# Side-chain swaps in an antibody Fv against RapZ

The target was the RNase adapter protein RapZ from Klosneuvirinae.

Target sequence: MDNNYILNIERELTILTWGKSSRKFKPNESQKNFSVGMISILDYGLNLKKINGKNHELQNLIMSDKSFIQTIKSIVLEIEKNNYNTISICCDQGRHRSVAVAEIIKKIYYPQTNIKHLDL

Starting Fv, numbered sequentially along each chain: VH: EVQLQQSGVELVRAGSSVKMSCKASGYSFTYAIMNWVKQRPGQGLEWIGYNWPFIDLIAYNEKFKGKTTLTVDKSSSTAYMQLRSLTSEDSAVYFCARHDVFLLRDDFIYWGQGTTLTVSS VL: DIQMTQIPSSLSASLGDRVSISCRASQDIRKFVNWYQQKPDGTIKLLIYFASSLASGVPSRFSGSGSGTDYSLTISNLEQEDIATYFCQQDYNNRSTFGGGTKLEIK

Predicted complex (target, then binder):
Amino acid sequence: MDNNYILNIERELTILTWGKSSRKFKPNESQKNFSVGMISILDYGLNLKKINGKNHELQNLIMSDKSFIQTIKSIVLEIEKNNYNTISICCDQGRHRSVAVAEIIKKIYYPQTNIKHLDL
Amino acid sequence: EVQLQQSGVELVRAGSSVKMSCKASGYSFTYAIMNWVKQRPGQGLEWIGYNWPFIDLIAYNEKFKGKTTLTVDKSSSTAYMQLRSLTSEDSAVYFCARHDVFLLRDDFIYWGQGTTLTVSS
Amino acid sequence: DIQMTQIPSSLSASLGDRVSISCRASQDIRKFVNWYQQKPDGTIKLLIYFASSLASGVPSRFSGSGSGTDYSLTISNLEQEDIATYFCQQDYNNRSTFGGGTKLEIK
Repeated sequence: MDNNYILNIERELTILTWGKSSRKFKPNESQKNFSVGMISILDYGLNLKKINGKNHELQNLIMSDKSFIQTIKSIVLEIEKNNYNTISICCDQGRHRSVAVAEIIKKIYYPQTNIKHLDL
Repeated sequence: EVQLQQSGVELVRAGSSVKMSCKASGYSFTYAIMNWVKQRPGQGLEWIGYNWPFIDLIAYNEKFKGKTTLTVDKSSSTAYMQLRSLTSEDSAVYFCARHDVFLLRDDFIYWGQGTTLTVSS
Repeated sequence: DIQMTQIPSSLSASLGDRVSISCRASQDIRKFVNWYQQKPDGTIKLLIYFASSLASGVPSRFSGSGSGTDYSLTISNLEQEDIATYFCQQDYNNRSTFGGGTKLEIK
């Protein structure tokens, strides 16, 4: 795969996270929505009722999960390809997967990101 | 450019310990996974373990848990592997291999040149 | 551990031939397979990642394919420089396991 896009680490990205259980449609200001709800975290051995996606242990387990890392890399590539500055990420409840993925994208790729977790 | 420079040839006595190094060039050392791999003469590749400094995770192949200690020095971008209680079975070439799991482009897995260890009676 | 069964263990072929090397995983590894070339001098480089993606600087006569548990490396139009040992590696869970290797010789 030839990925000739250059990462703009200074991009002022806005990420809105949301849950399909809370709303029907992506936020209006989002230029593109990405779903991460198809990847399960139930086998991680965490008490998901006690934590959300800002939890460091969950984020580290997601970073060790190749399916999530591949999905995260494809999101970043699409942001660079289409020059997005506002995106949304959803999962079923908007509390774990979408929140964690947004925090990881900011940590690794776009430190100037503004994140709004709509359904925490 | 990413390069891995491994320490030089080791000739050591059985029963002793050795500590070898793998120095990474570049500023992304903490994000990458540093793997260690053993290759005995004429044989295949055997994964020893890795150190992932970014999330403070160390993992070992169960076969090597009592034999090896993996450490890193983030300030010098250097990974270390210590082998203890050396026997002739430890004579091998040892590779470090850096995996930049977050890199968007190809060229995210790099191998050092290998360190040859010979254990003498 | 995820077992990687690589066949054949050795292979003899002529210049210009097309050869294939097979790796089977003991469980579904979702295409997280890398292929490596080890030259006779011992140096190792990445050829293929994510089952079918060609690493930078690798000739297009190398290709990878597969899904689930079954994967292969194909080398078309063999050249003298392709004399090497080839290894597959599962990269699914970061606790790497390697295939036993395939030593390629040119007749």

All structures and outcomes here came from computational prediction, not from an assay.

## Heavy Phe102Glu

With heavy Phe102Glu, the binder ranked far below the starting design in predicted binding. In CDR-H3, the phenylalanine had packed against target Met63, Ile69 and Ile108, while its backbone hydrogen-bonded to target Tyr109. The mutant could not be placed reliably, probably because a carboxylate is costly to bury among nonpolar side chains. The starting design remained the running best.

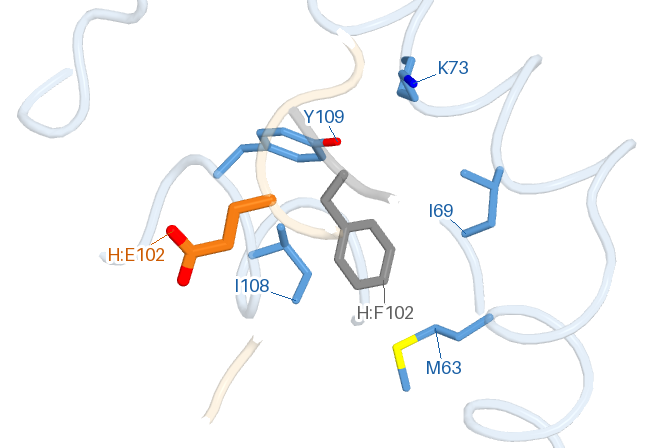
Heavy Phe102Glu laid onto the earlier pose, with the old side chain gray, the new one orange, and target Met63, Ile69, Ile108 and Tyr109 blue. The close-ups each come from a single predicted structure, whose polar contacts are dashed; a bond that most other predictions lack is treated as absent in the text.

## Light Phe32His

Where light Phe32His was made, predicted affinity slipped. This CDR-L1 phenylalanine had rested against target Lys66 and Gln70, but histidine kept only the Lys66 contact. Light Asp91 gained packing against that lysine, apparently too little to compensate for a smaller, more polar ring.

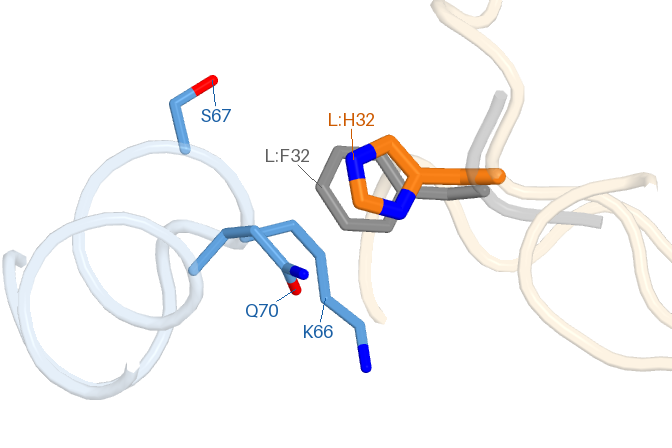
Light Phe32His beside target Lys66, Ser67 and Gln70.

## Heavy Arg105Tyr

Under heavy Arg105Tyr, the modelled interface became weaker. The CDR-H3 arginine had only grazed target Asn3 and Tyr5. Tyrosine packed against target Asn4, Tyr5 and Leu77 and hydrogen-bonded to the Tyr5 backbone. These added contacts did not explain the decline.

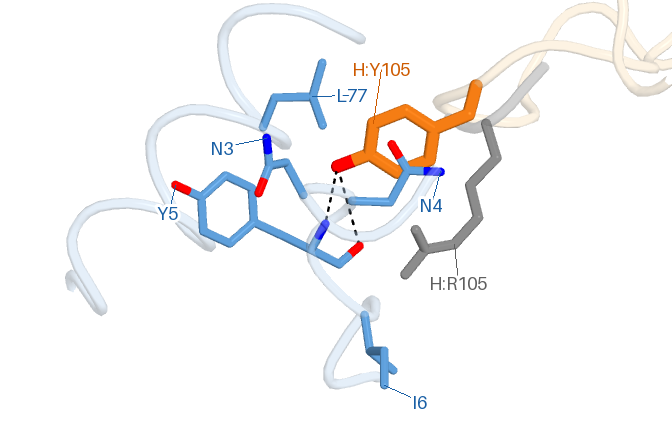
Heavy Arg105Tyr with target Asn3, Asn4, Tyr5 and Leu77.

## Heavy Arg105Gln

The binder bearing heavy Arg105Gln was predicted to engage the target about as tightly as the running best. Like arginine, glutamine brushed target Asn3 and Tyr5, and elsewhere light Phe50 gained packing against target Gln70. The positive charge therefore seemed dispensable, but the swap was not kept.

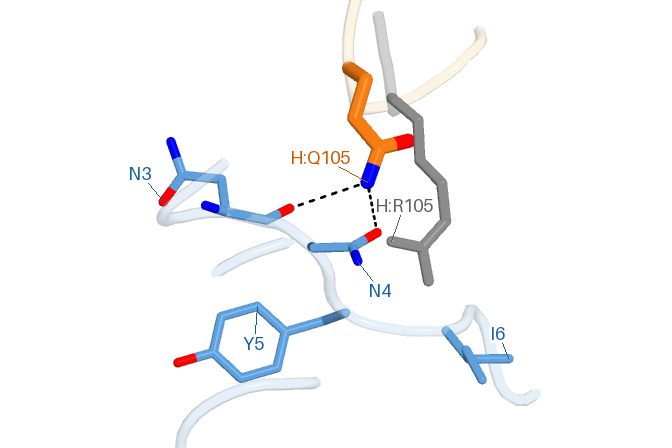
Heavy Arg105Gln near target Asn3, Asn4, Tyr5 and Ile6.

## Light Arg30Glu

Modelling light Arg30Glu suggested much poorer binding. The CDR-L1 arginine had hydrogen-bonded to target Ser67, and the mutant had no dependable binding geometry. Glutamate is shorter, oppositely charged and unable to donate that bond, and any of these differences might have mattered.

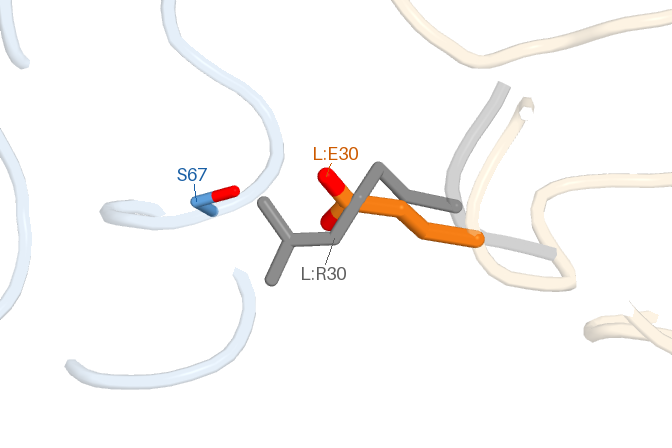
Light Arg30Glu with target Ser67.

## Heavy Phe102Tyr

With heavy Phe102Tyr, predicted binding fell far below that of the running best. Tyrosine kept the packing against target Ile69 and Ile108 and the backbone bond to Tyr109, and also leaned on Tyr109. At target Met63, a hydrogen bond to the backbone replaced packing. Elsewhere, heavy Ile55 gained contact with Met63, while heavy Leu104 stopped packing against target Lys73. Accommodating the hydroxyl may have cost more than its new bond returned.

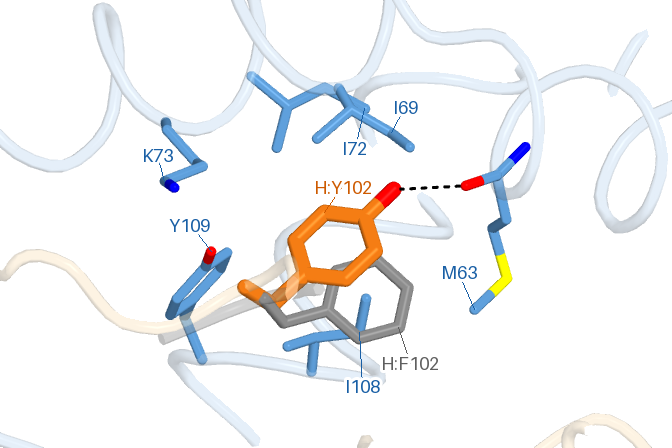
Heavy Phe102Tyr among target Met63, Ile69, Lys73, Ile108 and Tyr109.

## Heavy Phe102Met

Where heavy Phe102Met was made, computed affinity dropped sharply, and no trustworthy pose emerged. Methionine is nonpolar, but lacks the rigid, flat ring that had met target Met63, Ile69 and Ile108. Together with the glutamate and tyrosine mutants, this suggested that the site needed both phenylalanine's shape and its lack of polarity.

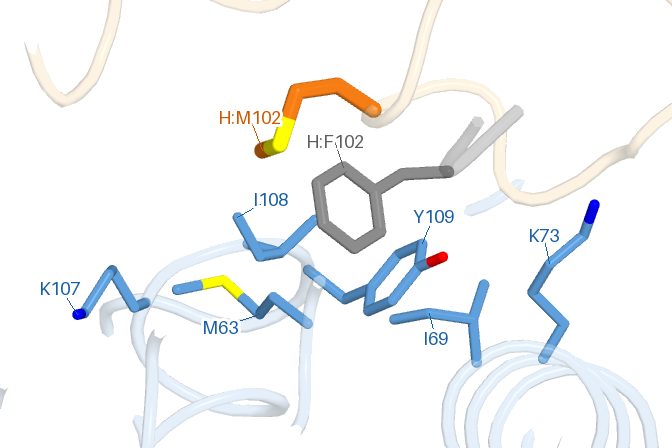
Heavy Phe102Met laid onto the earlier pose among target Met63, Ile69, Ile108 and Tyr109.

## Light Tyr49Asp

Under light Tyr49Asp, the predicted interface became neither appreciably stronger nor weaker. Neither residue made a lasting target contact from this framework position, which probably explained why so large a chemical change was tolerated. The running best kept its tyrosine.

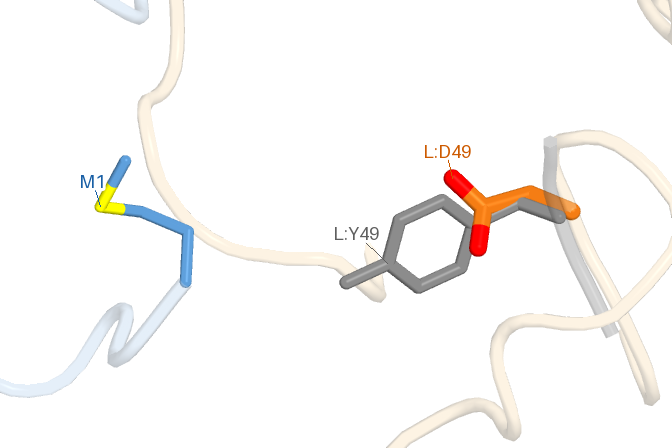
Light Tyr49Asp with target Met1.

## Heavy Leu104Ser

The binder bearing heavy Leu104Ser was expected to hold the target far less tightly than the running best. This CDR-H3 leucine had nestled among target Leu7, Lys73, Val76, Leu77 and Tyr109, with its backbone bonded to target Asn3. The mutant's placement was uncertain, but small, polar serine presumably could not cover that largely hydrophobic patch.

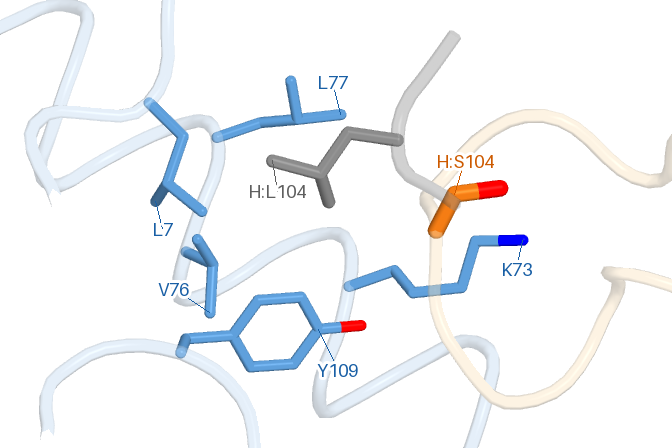
Heavy Leu104Ser laid onto the earlier pose among target Leu7, Lys73, Val76, Leu77 and Tyr109.

## Heavy Arg105Ser

The prediction for heavy Arg105Ser suggested much poorer binding, with no convincing arrangement of the complex. Arginine's glancing contacts with target Asn3 and Tyr5 did not explain so large a loss. Since glutamine was tolerated while tyrosine and serine were not, the loop may have preferred a long, flexible polar side chain.

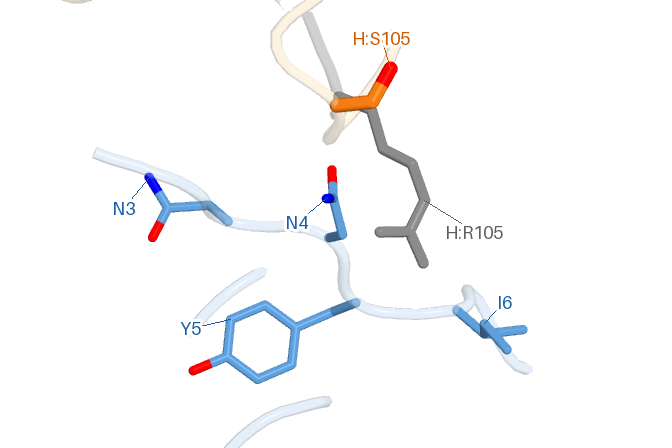
Heavy Arg105Ser with target Asn3, Asn4, Tyr5 and Ile6.

## Light Asp91Gln

With light Asp91Gln, the mutant ranked far below the running best in predicted binding. The CDR-L3 aspartate had formed a salt bridge with target Lys66, which neutral glutamine scarcely touched. Heavy Phe102 also lost its packing against target Met63. The charge pair had probably helped to seat the wider interface.

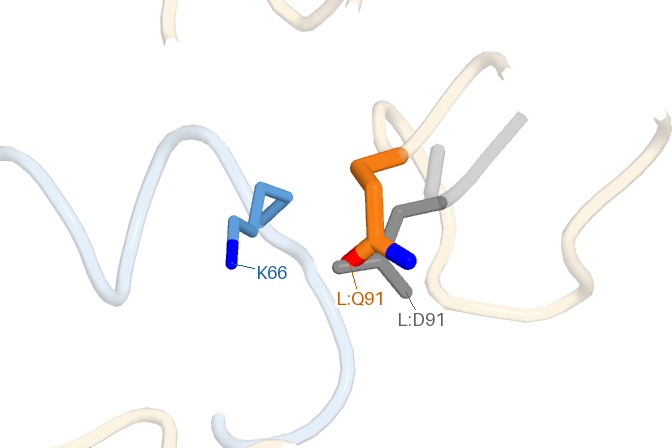
Light Asp91Gln beside target Lys66.

## Heavy Ile33Glu

Where heavy Ile33Glu was made, predicted affinity climbed. The CDR-H1 isoleucine had made no consistent target contact, whereas glutamate formed a salt bridge with target Lys66. The gain plausibly came from giving that lysine an acidic partner on the heavy chain as well as the light. This mutant became the running best.

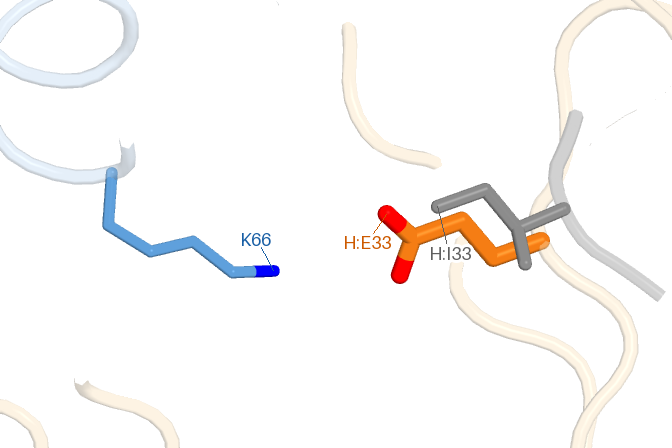
Heavy Ile33Glu beside target Lys66.

## Heavy Tyr31Arg

Under heavy Tyr31Arg, the modelled interface became stronger. Both the old and new CDR-H1 residues merely skimmed target Ile108, so the contacts left the improvement unexplained. The swap was carried forward with heavy Ile33Glu.

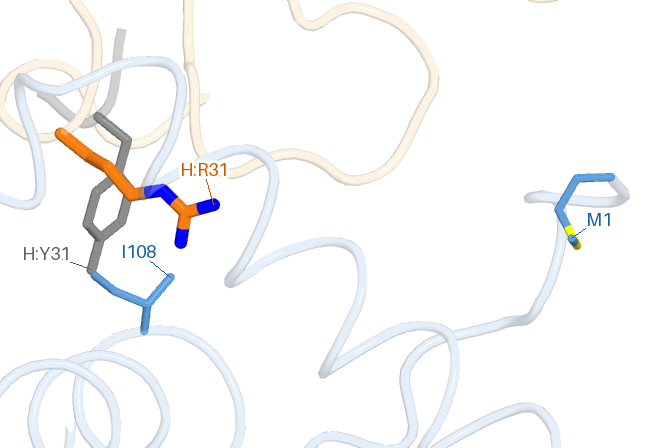
Heavy Tyr31Arg with target Met1 and Ile108.

## Heavy Val101Pro

The binder bearing heavy Val101Pro was predicted to engage the target less tightly than the running best. Proline preserved this CDR-H3 valine's packing against target Ile69 and its backbone bond to target Lys73. Heavy Phe102 gained packing against target Ile72 and Tyr109, and light Arg30 recovered a bond to target Ser67 that the running best lacked. The contacts did not account for the loss, though proline might have strained the loop. Valine was retained.

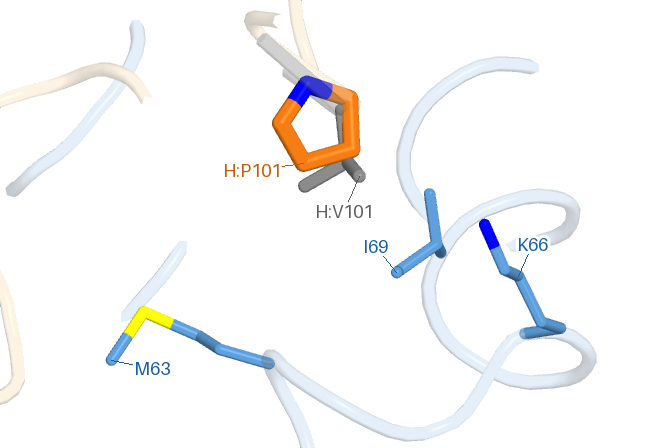
Heavy Val101Pro with target Met63, Lys66 and Ile69.

## Heavy Leu57Lys

Modelling heavy Leu57Lys suggested better binding. The CDR-H2 leucine had made no persistent target contact, and lysine only just reached target Ser64. A charged side chain may have suited the rim of the interface, although so faint a contact could not establish the cause. The swap joined the running best.

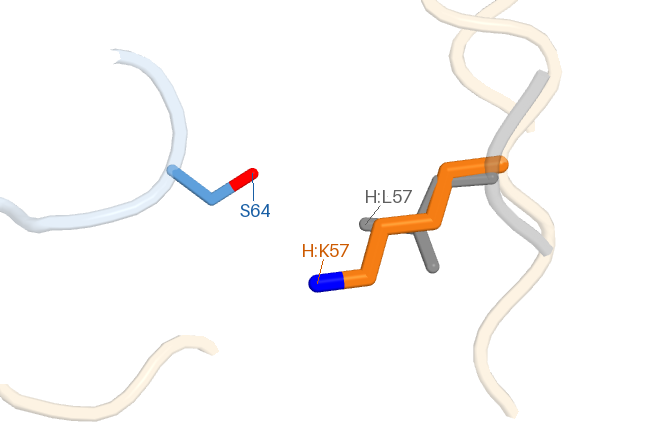
Heavy Leu57Lys near target Ser64.

## Heavy Tyr31Arg, Ile33Glu and Leu57Lys together

The best design overall carried these heavy-chain swaps and an unchanged light chain. It ranked far above the start in predicted binding, and its interface was modelled with confidence.

Final Fv: VH: EVQLQQSGVELVRAGSSVKMSCKASGYSFTRAEMNWVKQRPGQGLEWIGYNWPFIDKIAYNEKFKGKTTLTVDKSSSTAYMQLRSLTSEDSAVYFCARHDVFLLRDDFIYWGQGTTLTVSS VL: DIQMTQIPSSLSASLGDRVSISCRASQDIRKFVNWYQQKPDGTIKLLIYFASSLASGVPSRFSGSGSGTDYSLTISNLEQEDIATYFCQQDYNNRSTFGGGTKLEIK

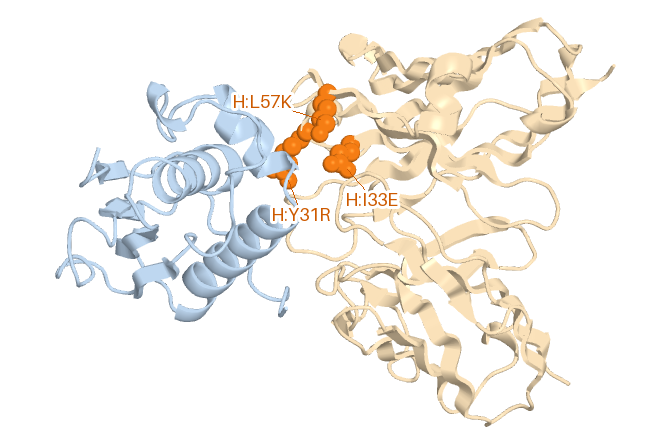
The whole final complex, with the target pale blue, the binder pale orange, and heavy Tyr31Arg, Ile33Glu and Leu57Lys as orange spheres.

## What the predictions favored against RapZ

On this helical surface, the predictions favored hydrophobic anchors in CDR-H3: phenylalanine at heavy 102 against target Met63, Ile69 and Ile108, and leucine at heavy 104 against target Lys73, Val76, Leu77 and Tyr109. The backbones of heavy Val101 and Leu103 bonded to that lysine. Heavy Trp52, Phe54 and Ile55, which were never varied, extended the packing around target Asn60, Met63, Ser64 and Ile108.

Around target Lys66, the predictions favored acidic side chains at light 91 and heavy 33, with phenylalanine at light 32. The heavy Glu33 salt bridge was not among the final model's contacts, however, so its role was less certain than that of light Asp91. At the margins, basic residues were preferred at heavy 31 and 57 and light 30, and arginine or glutamine at heavy 105, for reasons the contacts did not settle.

The swaps to avoid were those that altered the heavy Phe102 ring, made heavy 104 small and polar, neutralized light Asp91 or reversed the charge of light Arg30. Histidine at light 32, proline at heavy 101, and serine or tyrosine at heavy 105 were also disfavored. Added contacts alone were no assurance of better predicted binding.